The starting design was an 85-residue helical minibinder directed at the bacterial sulfurtransferase-like selenium metabolism protein YedF, or possibly one domain of it. No experimental measurements were used, so every structure and binding effect described here was a computational prediction.

Target sequence: MKTIDCRGLACPGPVIQTKKQMEEMGPGTTFALEVDSKAGRENVLRFARGKGGAVRVENLEGNTFRLTITSPQQTLSGAARPSAAVFITSDRLGRGDDKLGAILMEGFISTLVEQDTAPDMILMMNSGVRLAVEDSPVLGSLRALVDRGCEILVCGTCLDFFSLKDKLGVGVVSNMFDIQAALLKASTVIRP

Starting binder sequence: SERIERILERMERLLEEMEEEYAEEPEDLAHVEQMKRILGRGPVDDRMLERLQRRLADVGLEEDNELAELFINALNELIAARAAQ

Structure prediction before any mutation:
Amino acid sequence: MKTIDCRGLACPGPVIQTKKQMEEMGPGTTFALEVDSKAGRENVLRFARGKGGAVRVENLEGNTFRLTITSPQQTLSGAARPSAAVFITSDRLGRGDDKLGAILMEGFISTLVEQDTAPDMILMMNSGVRLAVEDSPVLGSLRALVDRGCEILVCGTCLDFFSLKDKLGVGVVSNMFDIQAALLKASTVIRP
Amino acid sequence: SERIERILERMERLLEEMEEEYAEEPEDLAHVEQMKRILGRGPVDDRMLERLQRRLADVGLEEDNELAELFINALNELIAARAAQ
Repeated sequence: MKTIDCRGLACPGPVIQTKKQMEEMGPGTTFALEVDSKAGRENVLRFARGKGGAVRVENLEGNTFRLTITSPQQTLSGAARPSAAVFITSDRLGRGDDKLGAILMEGFISTLVEQDTAPDMILMMNSGVRLAVEDSPVLGSLRALVDRGCEILVCGTCLDFFSLKDKLGVGVVSNMFDIQAALLKASTVIRP
Repeated sequence: SERIERILERMERLLEEMEEEYAEEPEDLAHVEQMKRILGRGPVDDRMLERLQRRLADVGLEEDNELAELFINALNELIAARAAQ
């Protein structure tokens, strides 16, 4: 079994090596990768699972982690239908008057519930993350969209900045890499 | 088919076990709860499988978790079973 030494390699190096090996070795193959930080371990684990890889983690001495990754025999084919993502980077719609912008953002989200077609994803960054917390006036609307199959990803770094991580009321904590990947895969991106 | 139904039942059972495992871990529990909603809705298609795979990627990152490994293996079996139809 091939083992790749990624100790001492700064982010995103270990993830890049994981991607390369999964692509080069092909379906159903197994390799190991070693990292020397918890962040590296978590990032590689998340990435490999996102590609359908089964991962086993071993904690070694010296803050070293070994991840044994098995690529799936069959990967998912491309999307069968167009997908729509809503990318919200502010709690106010557009630029201009802040009071009107807040009213318009509430209306935009609540009206999405009324549309025949719900967006496939809502991706939230910056002050947009405030819309997904417990006191948000649109929390009920966002939950209704989740119930219709919409996935809501909320930037964890942004939640931490505003001290809101413990108050998230809908959606799941995500990161820049996964939000970017979702944006790149979407057929249509709406940024209100 | 009967094979697909058995895999789905195993996946549902694994999610219930994960709910118990992560009862005190709000972030992980939220991922598991969303996966249950995804699995319980609509037909088994590539979009459902992609959403499950994406959500599973975030479960139990701070510890190695055998349940997550078992789930992704079941998911990959489901993907393979659908491709063979």

The binder sat on the target mainly through its third and fourth helices and the loop between them. Helix 3 ran from the target's acidic Asp120 and Glu151 to its basic Arg46 and Arg49. The loop lay against the target helix carrying Arg41, Glu42 and Leu45, while helix 4 covered the target's Gly52 and Ala54 and reached Gln74 and Leu76. Each variant carried one binder edit and was compared with the running best, initially this design.

The first variant, A57V, enlarged a helix 3 alanine that rested against the target's Arg49. The edit seemed to hurt predicted binding badly, and the binder could no longer be placed with confidence. Valine branches close to the backbone and is less comfortable in a helix than alanine, so crowding or helix strain may have been responsible.

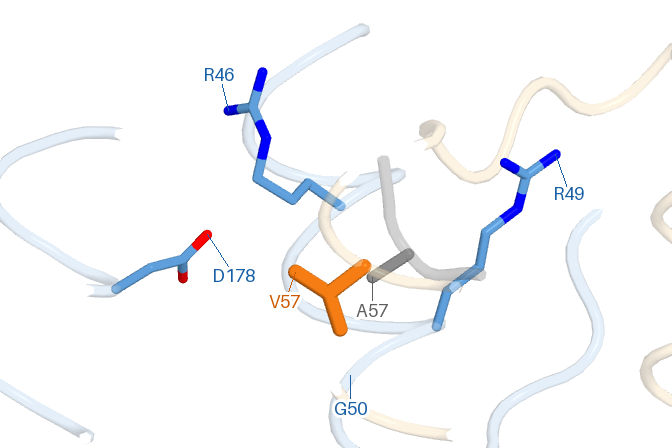
A57V laid onto the earlier design's pose near target Arg46, Arg49, Gly50 and Asp178, with the old side chain in gray, the new one in orange and target residues in blue. Here and below, any dashes link polar atoms that lie close in one sampled model; the text goes by what most predictions agree on, which may be fewer bonds.

E62M replaced a loop glutamate that sat near a like charge, the target's Glu42. Against the running best, the variant was predicted to be far worse, with no dependable binding pose. Removing a repulsion would ordinarily be expected to help, so the contacts did not explain this result.

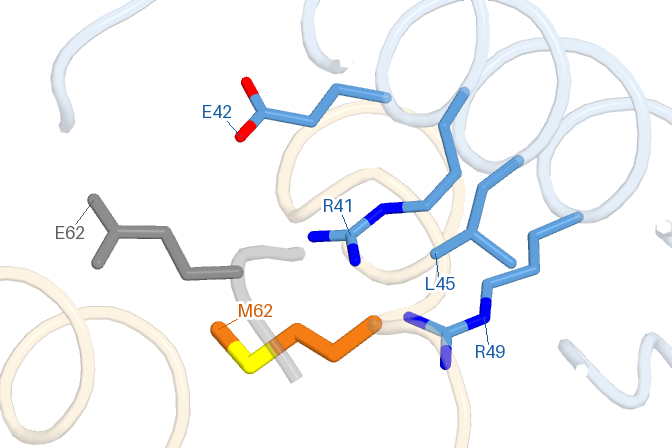
E62M laid onto the earlier design's pose, with target Arg41, Glu42, Leu45 and Arg49.

L61G removed the side chain of a loop leucine that packed against the target's Glu42 and Leu45 and made a backbone hydrogen bond to its Arg41. Once the edit was introduced, the design became a weaker binder in the prediction, and its placement was uncertain. Glycine offers no side chain to cover Leu45 and also loosens a loop, either of which could have cost the binder its hold.

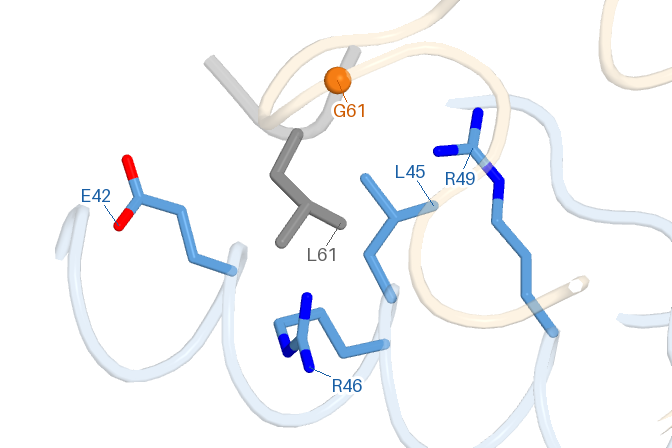
L61G with target Glu42, Leu45, Arg46 and Arg49.

H31M changed a helix 2 histidine that leaned on the target's Val172. The modelled effect on binding was strongly harmful, and no reliable complex emerged. Methionine is normally a reasonable partner for valine, so the loss had no obvious cause, although the flat shape or polarity of the histidine ring may have mattered.

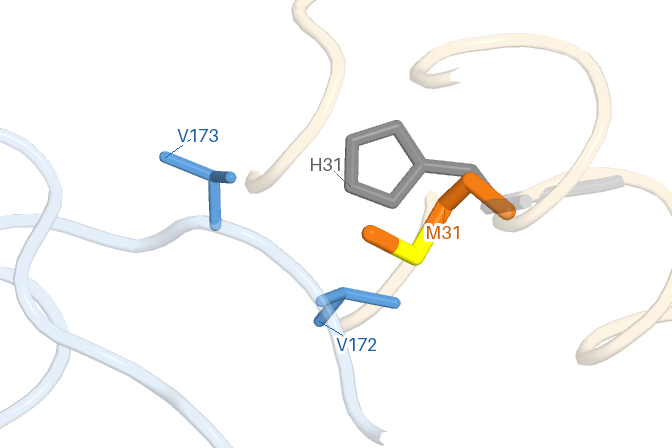
H31M laid onto the earlier design's pose, with target Val172 and Val173.

N65P put proline in place of a loop asparagine that only grazed the target's Arg49. This variant was computed to bind far worse than the running best and lacked a well-defined pose. With so little direct contact to lose, a change in loop shape seemed a plausible cause, since asparagine can support a turn through hydrogen bonds to nearby backbone.

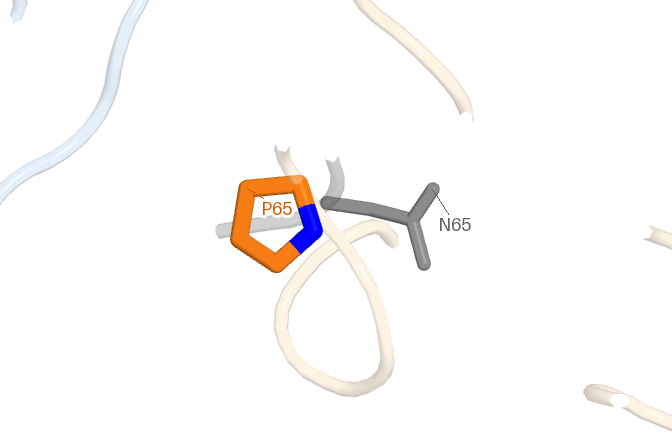
Close-up of N65P, with no target residue near enough to be drawn.

L56K introduced a positive charge in helix 3, where the leucine had made only glancing contact with the target's Arg49. With lysine there, the design became a much weaker predicted binder whose position could not be trusted. The new charge may have been repelled by Arg49, or the leucine may have been needed to pack the binder's own helices.

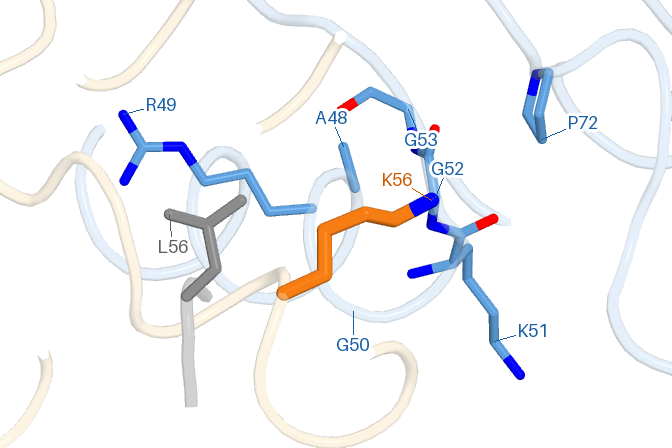
L56K laid onto the earlier design's pose, with target Ala48 through Gly53 and Pro72.

Q53E exchanged an amide for an acid in helix 3. The glutamine had hydrogen-bonded to the backbone of the target's Gly50 and packed against Gly52. The edit appeared very damaging to predicted binding and left the pose unresolved. Glutamate has almost the same shape but cannot donate a hydrogen bond, so it probably faced a backbone carbonyl it could not satisfy.

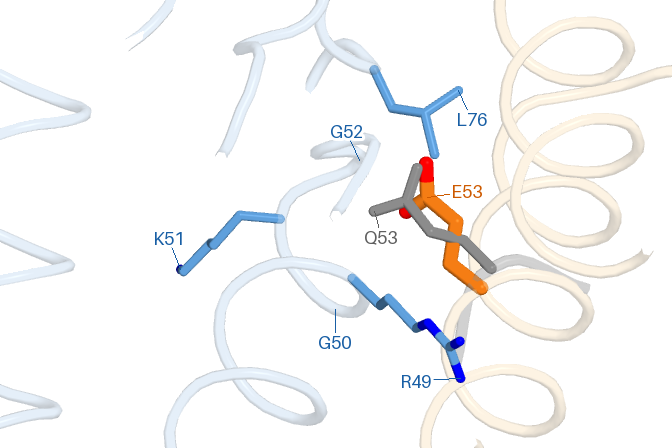
Q53E laid onto the earlier design's pose, with target Arg49, Gly50, Lys51, Gly52 and Leu76.

R55S shortened a helix 3 arginine that lay against the target's Val172. Compared with the running best, the prediction was far worse, and no convincing arrangement of the two chains was found. Serine was probably too short to reach Val172, and it also gave up a positive charge in the neighbourhood of the target's Glu151.

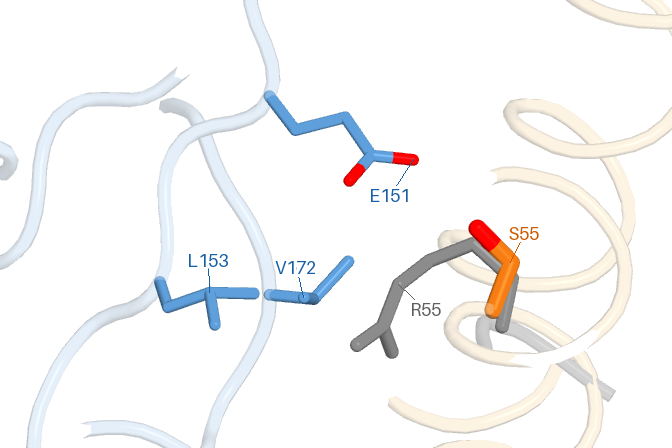
R55S laid onto the earlier design's pose, with target Glu151, Leu153 and Val172.

N65F returned to the loop asparagine that brushed the target's Arg49, this time with an aromatic ring. Once phenylalanine was in place, the design was expected to bind much more weakly, again without a secure pose. Proline and phenylalanine differ greatly in shape, so their shared result suggested that the loop relied on the small, polar asparagine itself.

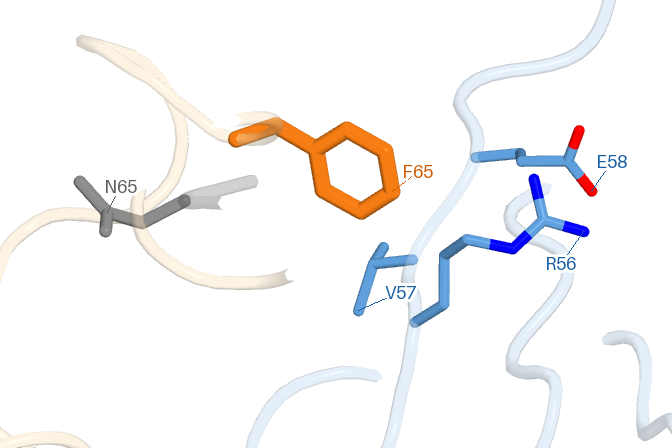
N65F with target Arg56, Val57 and Glu58.

R51E reversed a charge in helix 3. The arginine had formed a salt bridge with the target's Glu151, hydrogen-bonded to the backbone of Gly149 and packed against both. The reversal seemed to harm computed binding severely, and the binder had no clear place on the target. The likely reason was that glutamate lost the hydrogen bond while turning attraction to Glu151 into repulsion.

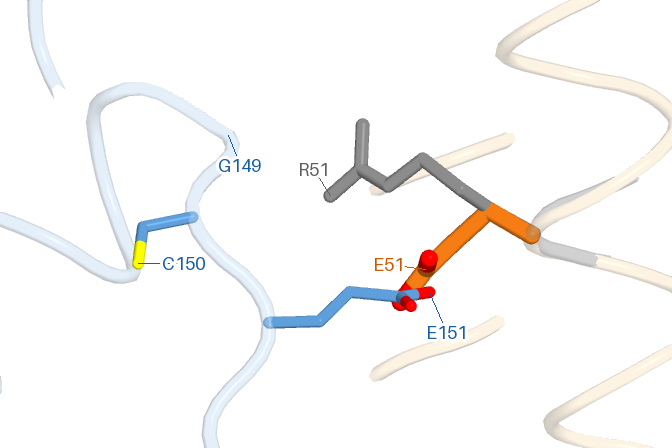
R51E laid onto the earlier design's pose, with target Gly149, Cys150 and Glu151.

A68L added bulk at a helix 4 alanine that just reached the target's Arg49. The variant was predicted to fall far below the running best, and its docking was unreliable. As with the binder's Ala57, there may have been little spare room near Arg49, though a disturbance within the binder was also possible.

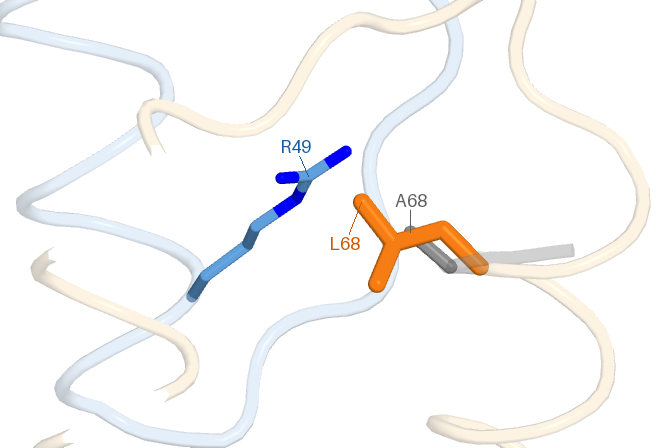
A68L laid onto the earlier design's pose, with target Arg49.

A57R placed a long, charged side chain where the alanine had packed against the target's Arg49. With this edit, the design became a far weaker binder in the model and had no credible pose. Repulsion from the target's Arg46 and Arg49 could have contributed, but neutral valine had also fared badly, making limited space the simpler explanation for both.

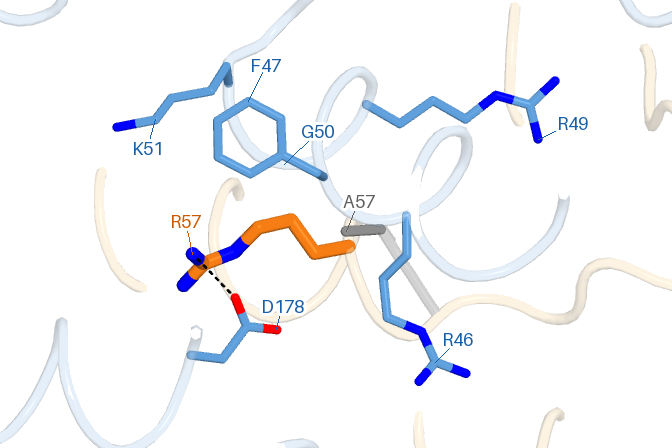
A57R with target Arg46, Phe47, Arg49, Gly50, Lys51 and Asp178.

I72Q made a helix 4 position polar, replacing an isoleucine that packed against the target's Arg49, Gly52 and Ala54. The edit seemed to help predicted binding greatly, and the variant became the running best. Gln72 packed along the target's Gly52, Gly53 and Ala54 and no longer rested on Arg49. The binder's Gln53 also shifted, trading its contacts with Gly50 and Gly52 for a hydrogen bond to the Arg49 backbone. Glycines leave the polar main chain exposed, and a flexible amide may have suited that surface better than a branched hydrocarbon, although no hydrogen bond from Gln72 itself was seen.

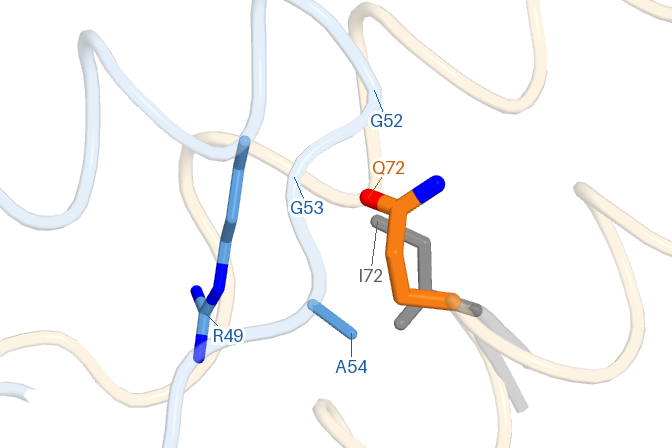
I72Q with target Arg49, Gly52, Gly53 and Ala54.

N73R, made on the design carrying I72Q, lengthened the neighbouring helix 4 residue, which had scarcely touched the target's Ala54. Against the running best, it was predicted to bind better, and it was carried forward. Arg73 packed on Ala54 and hydrogen-bonded to the target's Thr70. The gain probably came from reach, with the long side chain lying across one strand residue and presenting its polar tip to another.

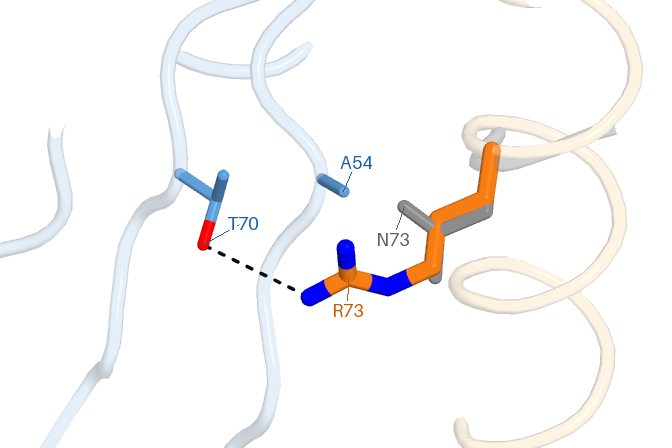
N73R with target Ala54 and Thr70.

G60A, added to I72Q/N73R, gave a methyl group to a loop glycine that had no lasting contact with the target. Once it was introduced, the design became a weaker predicted binder, and the edit was dropped. Ala60 lightly touched the target's Leu45 and Arg49, and the binder's Glu62 now packed against the like-charged Glu42 of the target. The loop may have needed a backbone conformation that glycine adopts more easily than alanine.

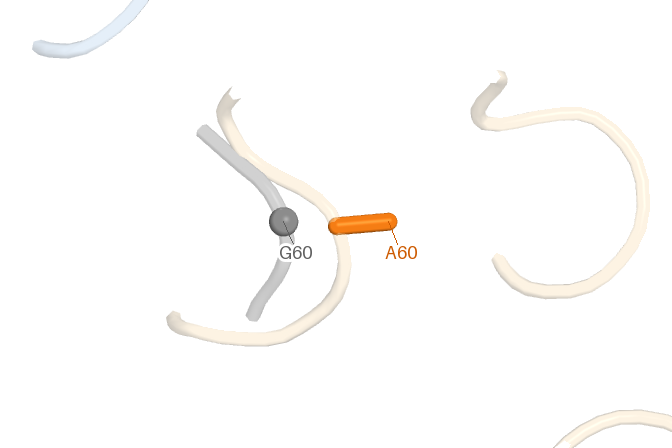
Close-up of G60A, with no target residue near enough to be drawn.

E50N removed a negative charge from helix 3. The glutamate had paired with the target's Lys185 in the starting design, but in the running best it only skimmed Leu76. The edit seemed not to matter for predicted binding and was not kept. Asn50 made similarly faint contact with the target's Leu76 and Ser77, suggesting that this position now contributed little.

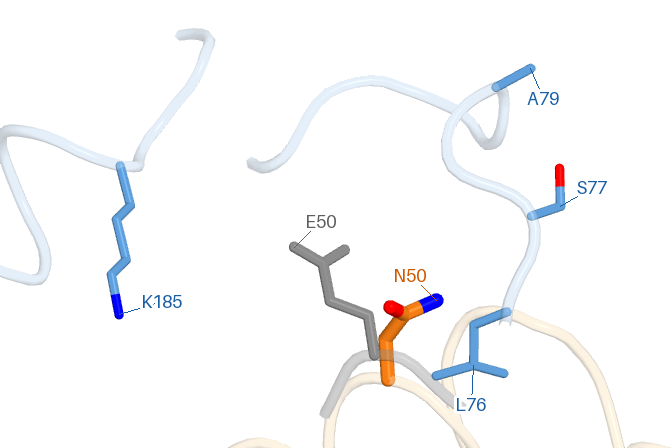
E50N with target Leu76, Ser77, Ala79 and Lys185.

L61G was then tried on I72Q/N73R, where the leucine still packed against the target's Glu42 and Leu45 and bonded through its backbone to Arg41. The variant was computed to be worse than the running best and was set aside. This time the contacts could be read: Gly61 made backbone hydrogen bonds to Arg41 and Glu42, and the binder's Glu62 no longer sat close to Glu42, but the leucine's packing was gone. A loss in both backgrounds suggested that this side chain was worth more than an extra backbone bond and relief from a like charge.

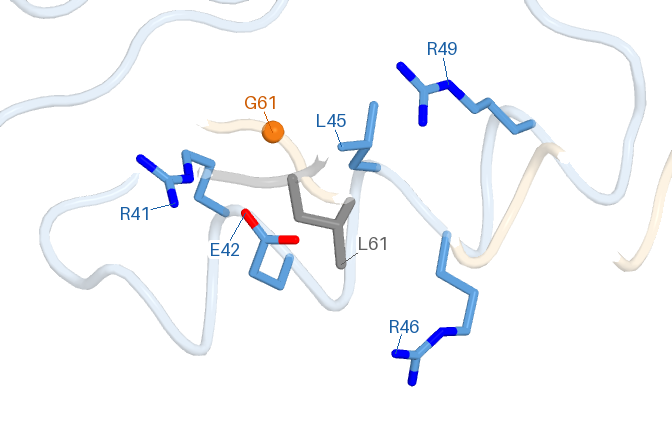
L61G with target Arg41, Glu42, Leu45, Arg46 and Arg49.

The best design overall was I72Q/N73R, which was predicted to bind far better than the start and had a confidently modelled interface.

Final binder sequence: SERIERILERMERLLEEMEEEYAEEPEDLAHVEQMKRILGRGPVDDRMLERLQRRLADVGLEEDNELAELFQRALNELIAARAAQ

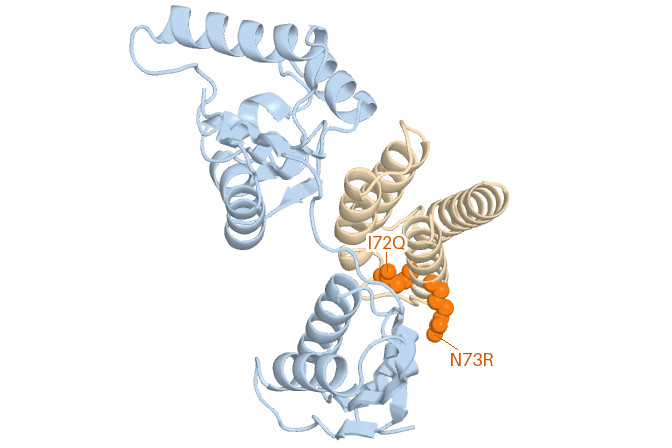
The whole final complex, with the target in pale blue, the binder in pale orange and the side chains changed by I72Q/N73R as orange spheres.

The predictions favored a binder that fitted closely around the target's Arg49 and met the adjoining stretch from Gly52 to Ala54 with polar side chains. In the final model, the binder's Gln53, Leu56 and Val59 all hydrogen-bonded with Arg49, the latter two through their backbones, and Asp58 paired with the target's Arg46. The gains came in helix 4, from glutamine at position 72 and a long hydrogen-bond donor at 73 that reached the target's Thr70. Toward the target's acidic patch, the models favored arginines in helix 3, with Arg47 pairing with Asp120, Arg54 and Arg55 with Glu151, and Arg51 bonding to the Gly149 backbone. They also favored keeping the binder's Leu61 over the target's Leu45, His31 against Val172, and Gly60, Glu62 and Asn65 in the loop, while position 50 tolerated asparagine.

The predictions disfavored larger side chains at binder positions 57 and 68, lysine at 56, acids at 51 and 53, and shortening at 55 or 61. Apart from those at 60 and 61, the unfavorable edits were tried only on the starting design, where every loss came with an uncertain pose. That pose may simply have been easy to upset, so those results gave firmer guidance on which substitutions to avoid than on why.